# Reading a Nanobody Interface, One Mutation at a Time

The target is a DNA breaking-rejoining protein from Xanthomonadales.

Target sequence: MAVLLAMAGTASAADPACKTNFKQEGKFMTGRSFTTFDTVPGVNVSTAYKRIYAEGTKSGLRVASSDEKAGVISFEQPNGGVDFTGAKATLPWNVVIEAQGKKDVKITVTKTTPGGFSTSTDFQITSMCAVIDAAR

Starting nanobody, the first baseline: QVKLQQSGGGLVQPGGSLRLSCAASESITRIYEVGWYRQAPGNQRELVATIKSDGSTDYADSVKGRFTISRDNAKNTVYLQMNNLEPGDTAVYYCNLEILITKFQSSAYWGQGTQVTVSS

Both the structures and the verdicts on binding below were computed by a model, not measured. Residues are numbered sequentially along each chain.

## 1. Q to I at position 105, A to D at position 108

Both positions sit in CDR3. Q105's side chain hydrogen-bonded to the backbone of target G60 and lay against G60, L61 and Q77. A108 paired backbone to backbone with target V82.

When the two mutations were introduced together, the complex with the target was predicted to be no different, so the baseline stayed. I105 kept its three neighbors but lost the hydrogen bond, while D108 swapped the V82 pairing for a side-chain bond to the backbone of S118. Losses and gains may have roughly cancelled, though the pair cannot be separated.

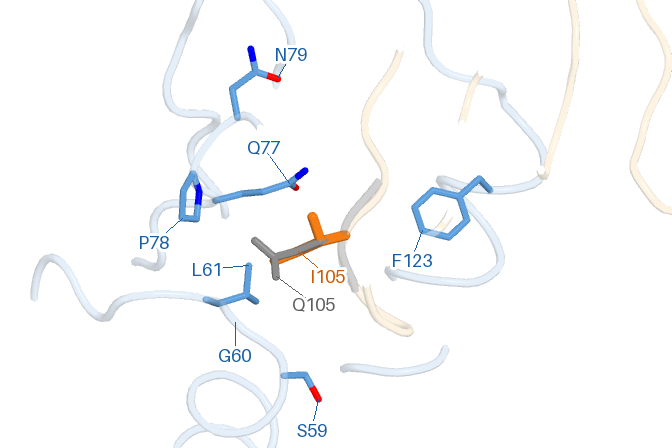
Q to I at position 105, with the old side chain in gray, the new one in orange and target residues, including G60, L61 and Q77, in blue. Each close-up shows one of several predicted models, with close polar atoms joined by dashes; the discussion ignores those that don't recur across predictions.

## 2. Q to E at position 105

The baseline still had Q105, bonded to the backbone of target G60 and resting on G60, L61 and Q77. This mutation added a negative charge at nearly the same size.

The short version for Q to E at position 105: likely no change in binding. The baseline was kept. E105 still touched Q77, and its side chain now hydrogen-bonded to the backbone of N79 instead of G60. One polar contact replacing another is a plausible reason for the level result.

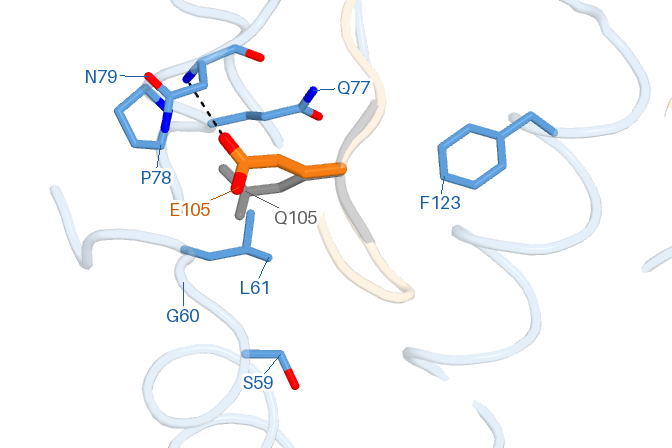
Q to E at position 105, near target G60, L61, Q77 and N79.

## 3. Q to D at position 105

The same glutamine was replaced by aspartate, which carries the same charge as glutamate on a shorter side chain.

The Q to D variant: no gain, no loss, according to the prediction, and the baseline stood. D105 hydrogen-bonded to the side chains of target Q77 and N79 and to the backbone of N79. Elsewhere, binder S107 lost its own bond to the N79 backbone, and W110 lost contact with S118. The new polar contacts were probably offset by those losses.

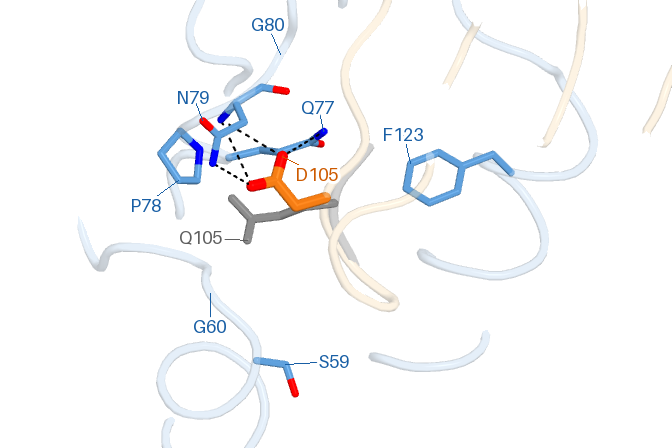
Q to D at position 105, near target Q77 and N79.

## 4. F to L at position 104

F104, also in CDR3, filled a largely greasy pocket on the target, touching E55, G56, S59, L61, A130 and V131.

With L104 in place, the binder was predicted to outbind the running best, and it became the new baseline. Leucine kept E55, S59, L61 and V131, gave up G56 and A130, and reached W93 and S127. A smaller, flexible greasy side chain may simply fit this pocket better than a rigid ring.

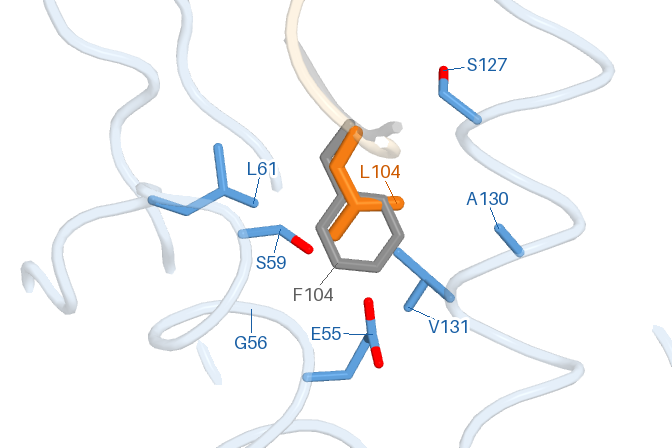
F to L at position 104, in the pocket formed by target E55, S59, L61 and V131.

## 5. Y to K at position 32, L to I at position 104

Y32, in CDR1, lay against target S120, D122 and F123 and hydrogen-bonded to the F123 backbone. L104 held the pocket described in the previous round.

When both mutations were introduced, the complex was predicted to be much weaker, and the baseline was retained. K32 touched only F123, and I104 kept only S59, L61 and V131. Lysine has no aromatic ring to set against F123, which may be part of the cause, but the two changes came together and the blame cannot be divided.

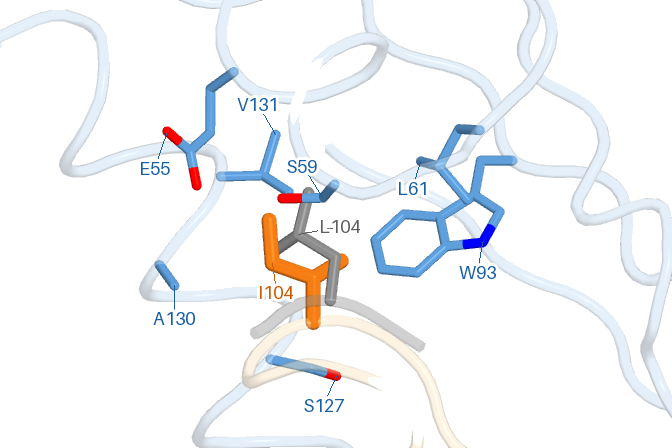
L to I at position 104, near target S59, L61, W93 and V131.

## 6. N to D at position 96

N96, in CDR3, made one contact with the target, a hydrogen bond to S118.

The short version for N to D at position 96: likely no change in binding, so N96 remained in the baseline. D96 made the same bond to S118. The two side chains are nearly the same size and both can hydrogen-bond to a serine, which probably explains the tie.

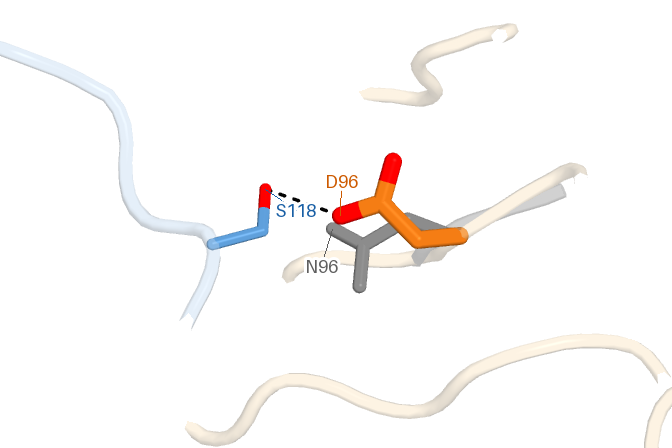
N to D at position 96, beside target S118.

## 7. V to A at position 34, S to A at position 106

V34, in CDR1, had no steady contact with the target. S106, in CDR3, hydrogen-bonded to target Q77 through its backbone and lay against F123.

The V34A and S106A variant was a predicted keeper, expected to bind the target better, and both mutations entered the baseline. Yet A34 still touched nothing on the target, and A106 kept exactly the contacts of the serine. The contacts do not explain the gain, nor do they show which mutation produced it.

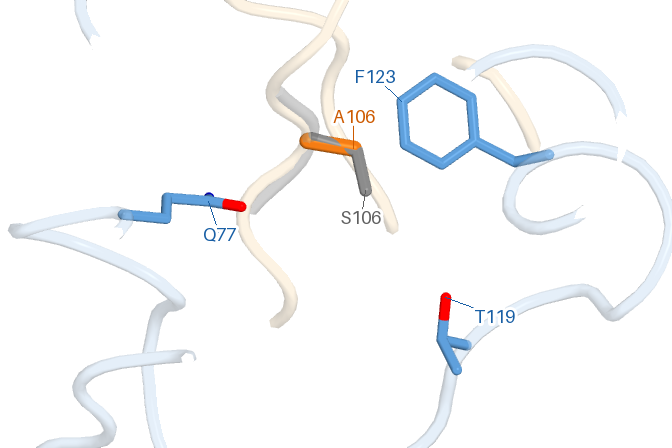
S to A at position 106, near target Q77 and F123.

## 8. L to P at position 100, A to Y at position 108

L100, in CDR3, rested on target F123. A108 now paired backbone to backbone with both G80 and V82 and touched F117.

With both mutations in place, the binder was predicted to underperform the running best, and neither was kept. P100 still met F123. Y108 touched G80, F117, S118 and T119 and hydrogen-bonded to T119, but its backbone pairing was gone, as was the bond from A106 to Q77. A large ring may have disturbed the close strand-like pairing, though proline could also have contributed.

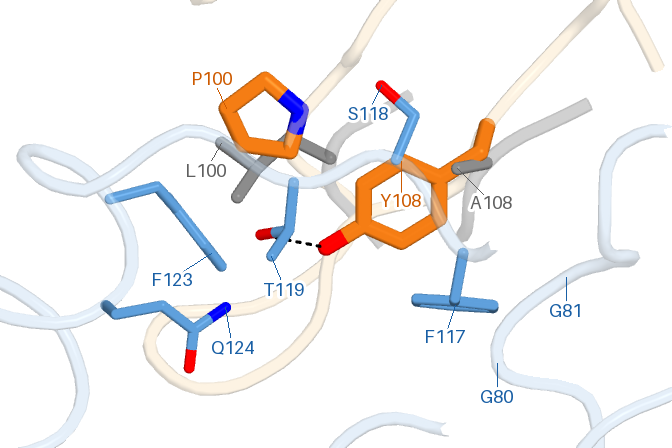
L to P at position 100 and A to Y at position 108, near target G80, F117, T119 and F123.

## 9. A to Y at position 108

Here the tyrosine stood alone, replacing the same A108 with its backbone bonds to target G80 and V82.

When Y108 was introduced, the complex was predicted to be weaker, so alanine stayed. The tyrosine touched L91, F117, S118 and T119 and hydrogen-bonded to T119 and Q124, but the backbone bond to G80 was lost. More contacts did not mean a better prediction, and the side chain's bulk is the likely problem.

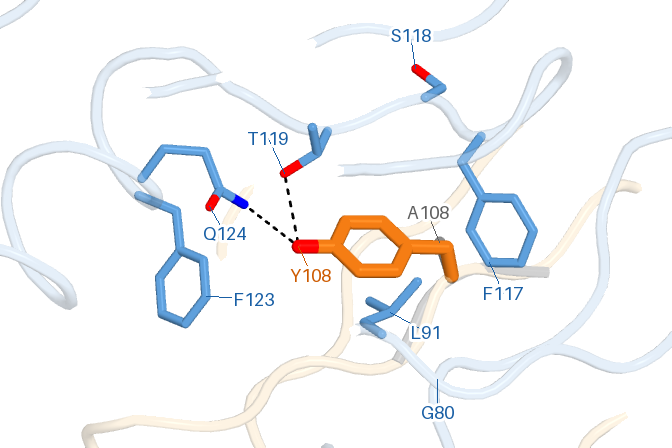
A to Y at position 108, near target G80, F117, T119 and Q124.

## 10. Q to V at position 105, A to Y at position 108

In this baseline, Q105 hydrogen-bonded to the backbone of both target S59 and G60. A108 was unchanged.

The short version for this pair: likely worse binding, and the baseline held. V105 kept L61 and Q77 but could make no side-chain hydrogen bond. Y108 again bonded to T119 and Q124 and again lost G80. The tyrosine was unfavorable by itself, so the valine's share remains unknown.

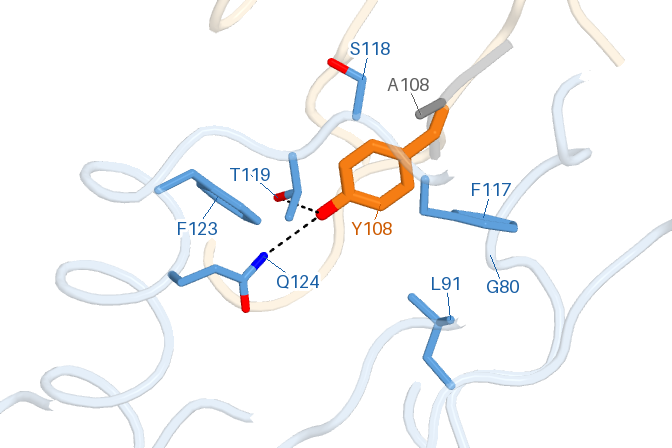
A to Y at position 108, here made alongside Q to V at position 105, near target G80, F117, T119 and Q124.

## 11. I to S at position 31, A to Y at position 108

I31, in CDR1, had no steady contact with the target, while A108 kept its backbone pairing with G80 and V82.

The I31S and A108Y variant was a predicted drop, expected to bind the target worse, and the baseline was unchanged. S31 also touched nothing. Y108 reached F117, S118 and T119 but lost both backbone bonds. The bulk of the tyrosine again offers the simplest explanation.

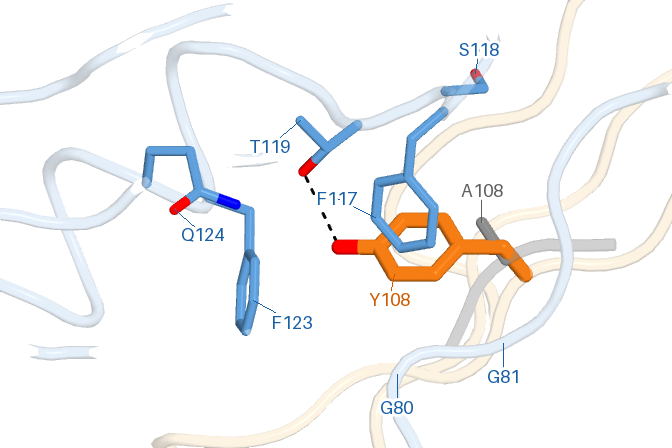
A to Y at position 108, here made alongside I to S at position 31, near target G80, F117, S118 and T119.

## 12. L to N at position 104, A to Q at position 106

L104 filled the pocket lined by target E55, S59, L61, W93, S127 and V131. A106 lay against F123, with its backbone bonded to Q77.

With both mutations in place, the binder was predicted to fall far below the running best, and the baseline stayed. N104 hydrogen-bonded to E55 and S59 but lost L61, W93 and V131. Q106 kept the alanine's contacts and added a bond to T119. A polar side chain in a greasy pocket is the likely weakness, though this pair alone does not prove it.

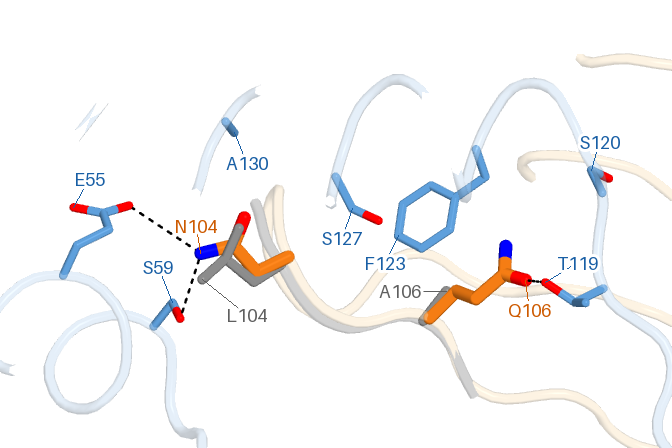
L to N at position 104 and A to Q at position 106, near target E55, S59, T119 and F123.

## 13. L to Q at position 104

This round changed L104 alone, in the same pocket.

When Q104 was introduced, the complex was predicted to be much weaker, and leucine was kept. Only a hydrogen bond to target E55 remained of the residue's contacts. Glutamine is about as long as leucine but polar, so the loss probably reflects the pocket's preference for a greasy side chain.

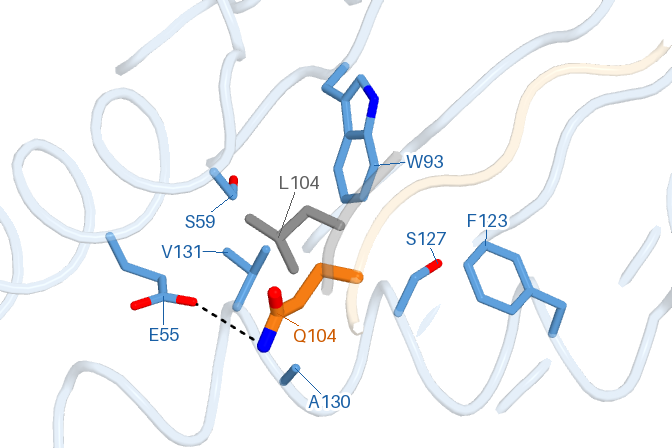
L to Q at position 104, near target E55, S59, W93 and V131.

## 14. E to N at position 98, A to L at position 106

E98, in CDR3, hydrogen-bonded to target T119 and S120. A106 still rested on F123.

The short version for this pair: likely better binding, and both mutations joined the baseline. N98 gave up the glutamate's bonds for one to S118. L106 kept the contacts with Q77 and F123, and binder E33 gained a hydrogen bond to S120. Leucine offers F123 a larger greasy surface than alanine, a plausible benefit, but the two mutations were not separated.

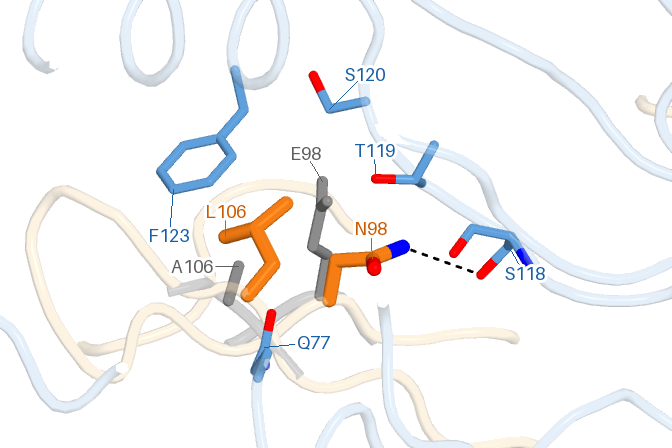
E to N at position 98 and A to L at position 106, near target Q77, S118, S120 and F123.

## 15. I to S at position 31, L to A at position 106

I31 still had no steady target contact. L106 lay on F123 and bonded to Q77 through its backbone.

The I31S and L106A variant was a predicted drop, expected to bind the target worse, so the baseline remained. S31 now touched F123, but Y32 lost both S120 and F123. A106 kept the leucine's listed contacts with less greasy surface, a possible cause that the paired serine leaves unproven.

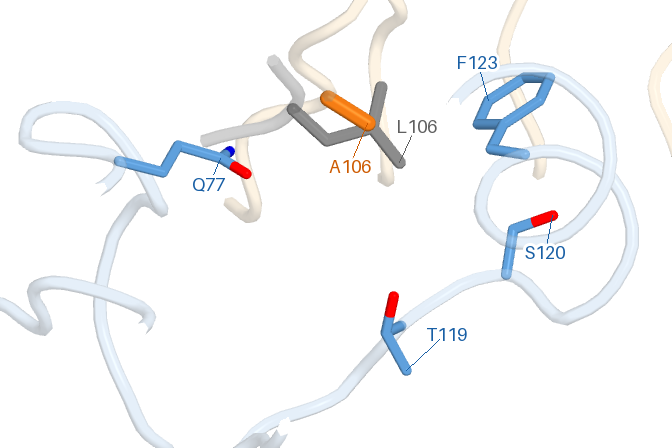
L to A at position 106, near target Q77 and F123.

## 16. Q to V at position 105, A to Y at position 108

This pair returned on the newer baseline, where Q105 bonded to the backbone of target S59 and A108 paired with G80 and V82.

With both in place, the binder was predicted to underperform the running best, and neither was adopted. V105 kept only Q77. Y108 touched F117 and S118 but lost the G80 bond, and E33 lost S120. The tyrosine's bulk again fits the result.

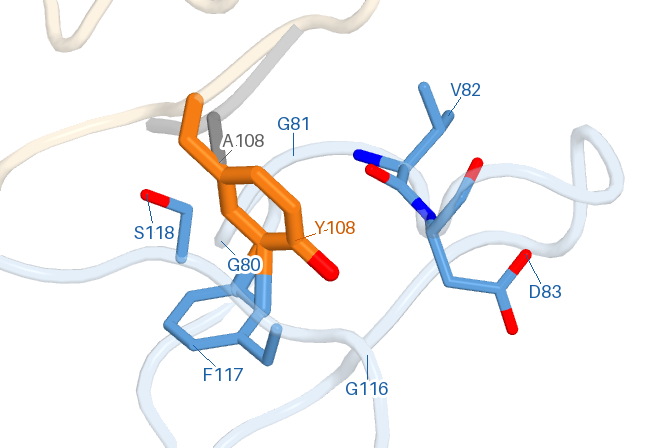
A to Y at position 108, near target G80, V82, F117 and S118.

## 17. N to E at position 98, Q to V at position 105

N98 hydrogen-bonded to target S118, and Q105 bonded to the S59 backbone while touching G60, L61 and Q77.

When both mutations were introduced, the complex was predicted to be weaker, and the baseline stood. E98 bonded to S118 and to the backbone of T119 and S120, yet E33 lost S120 and V105 kept only Q77. Valine's inability to replace glutamine's hydrogen bond may have mattered, but the effects cannot be separated.

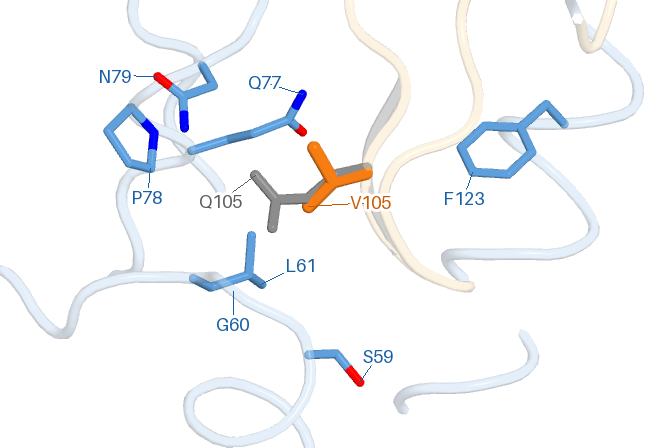
Q to V at position 105, near target S59, G60, L61 and Q77.

## 18. L to D at position 106

L106 was replaced alone, losing its greasy side chain beside target F123.

The short version for L to D at position 106: likely worse binding, so leucine stayed. D106 kept the backbone bond to Q77 and contact with F123, and gained a hydrogen bond to T119, while E33 lost its bond to S120. A charged group is probably a poorer partner for F123's aromatic ring.

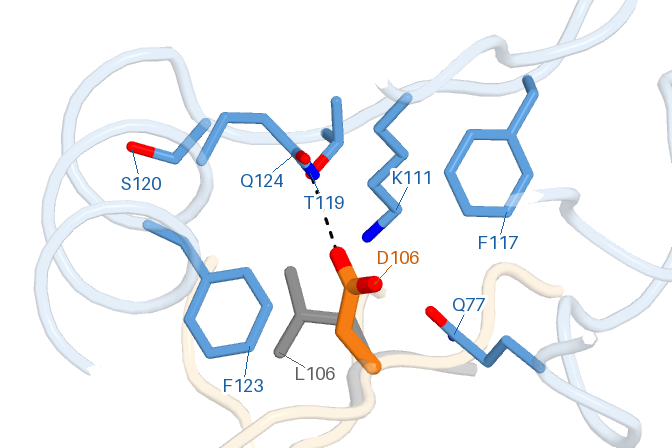
L to D at position 106, near target Q77, T119 and F123.

## The final design

The best design overall was the baseline set in round 14, carrying V34A, E98N, F104L and S106L. It was predicted to bind far better than the starting nanobody.

Final nanobody: QVKLQQSGGGLVQPGGSLRLSCAASESITRIYEAGWYRQAPGNQRELVATIKSDGSTDYADSVKGRFTISRDNAKNTVYLQMNNLEPGDTAVYYCNLNILITKLQLSAYWGQGTQVTVSS

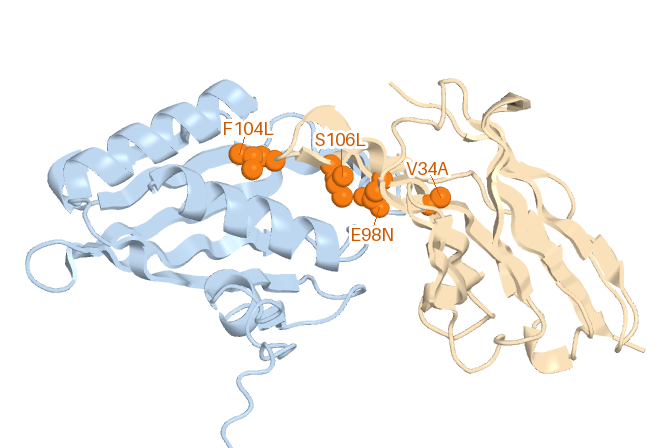
The whole final complex, with the target in pale blue, the binder in pale orange and the side chains that differ from the start as orange spheres.

## What this target wants from a binder

The predictions favor a greasy, flexible side chain at position 104, in the pocket around target S59, L61, W93 and V131. Leucine outranked phenylalanine there, and glutamine alone was much worse. Isoleucine and asparagine also appeared in much weaker designs, but only alongside other mutations.

At position 106, beside F123, they favor leucine over aspartate. Its advantage over alanine is likely but was never isolated. Position 108 calls for a small residue that preserves backbone pairing with G80 and V82. Tyrosine lost ground in every round, even when it gained contacts.

Position 105 was tolerant in the starting design, where glutamate and aspartate each matched glutamine. Valine appeared only in weaker pairs, so glutamine is the cautious choice. Position 96 needs a partner for S118, and asparagine or aspartate served equally. Asparagine at 98 came with a gain, but its own share is unknown.

An aromatic residue at position 32 is a sensible but unproven preference. K52 and K103 form salt bridges with D122 and E55 in the final model. Neither was varied, so keeping them is prudent rather than tested. Above all, the predictions warn against polar side chains in the greasy pocket, bulk at position 108, and judging a mutation by its number of contacts.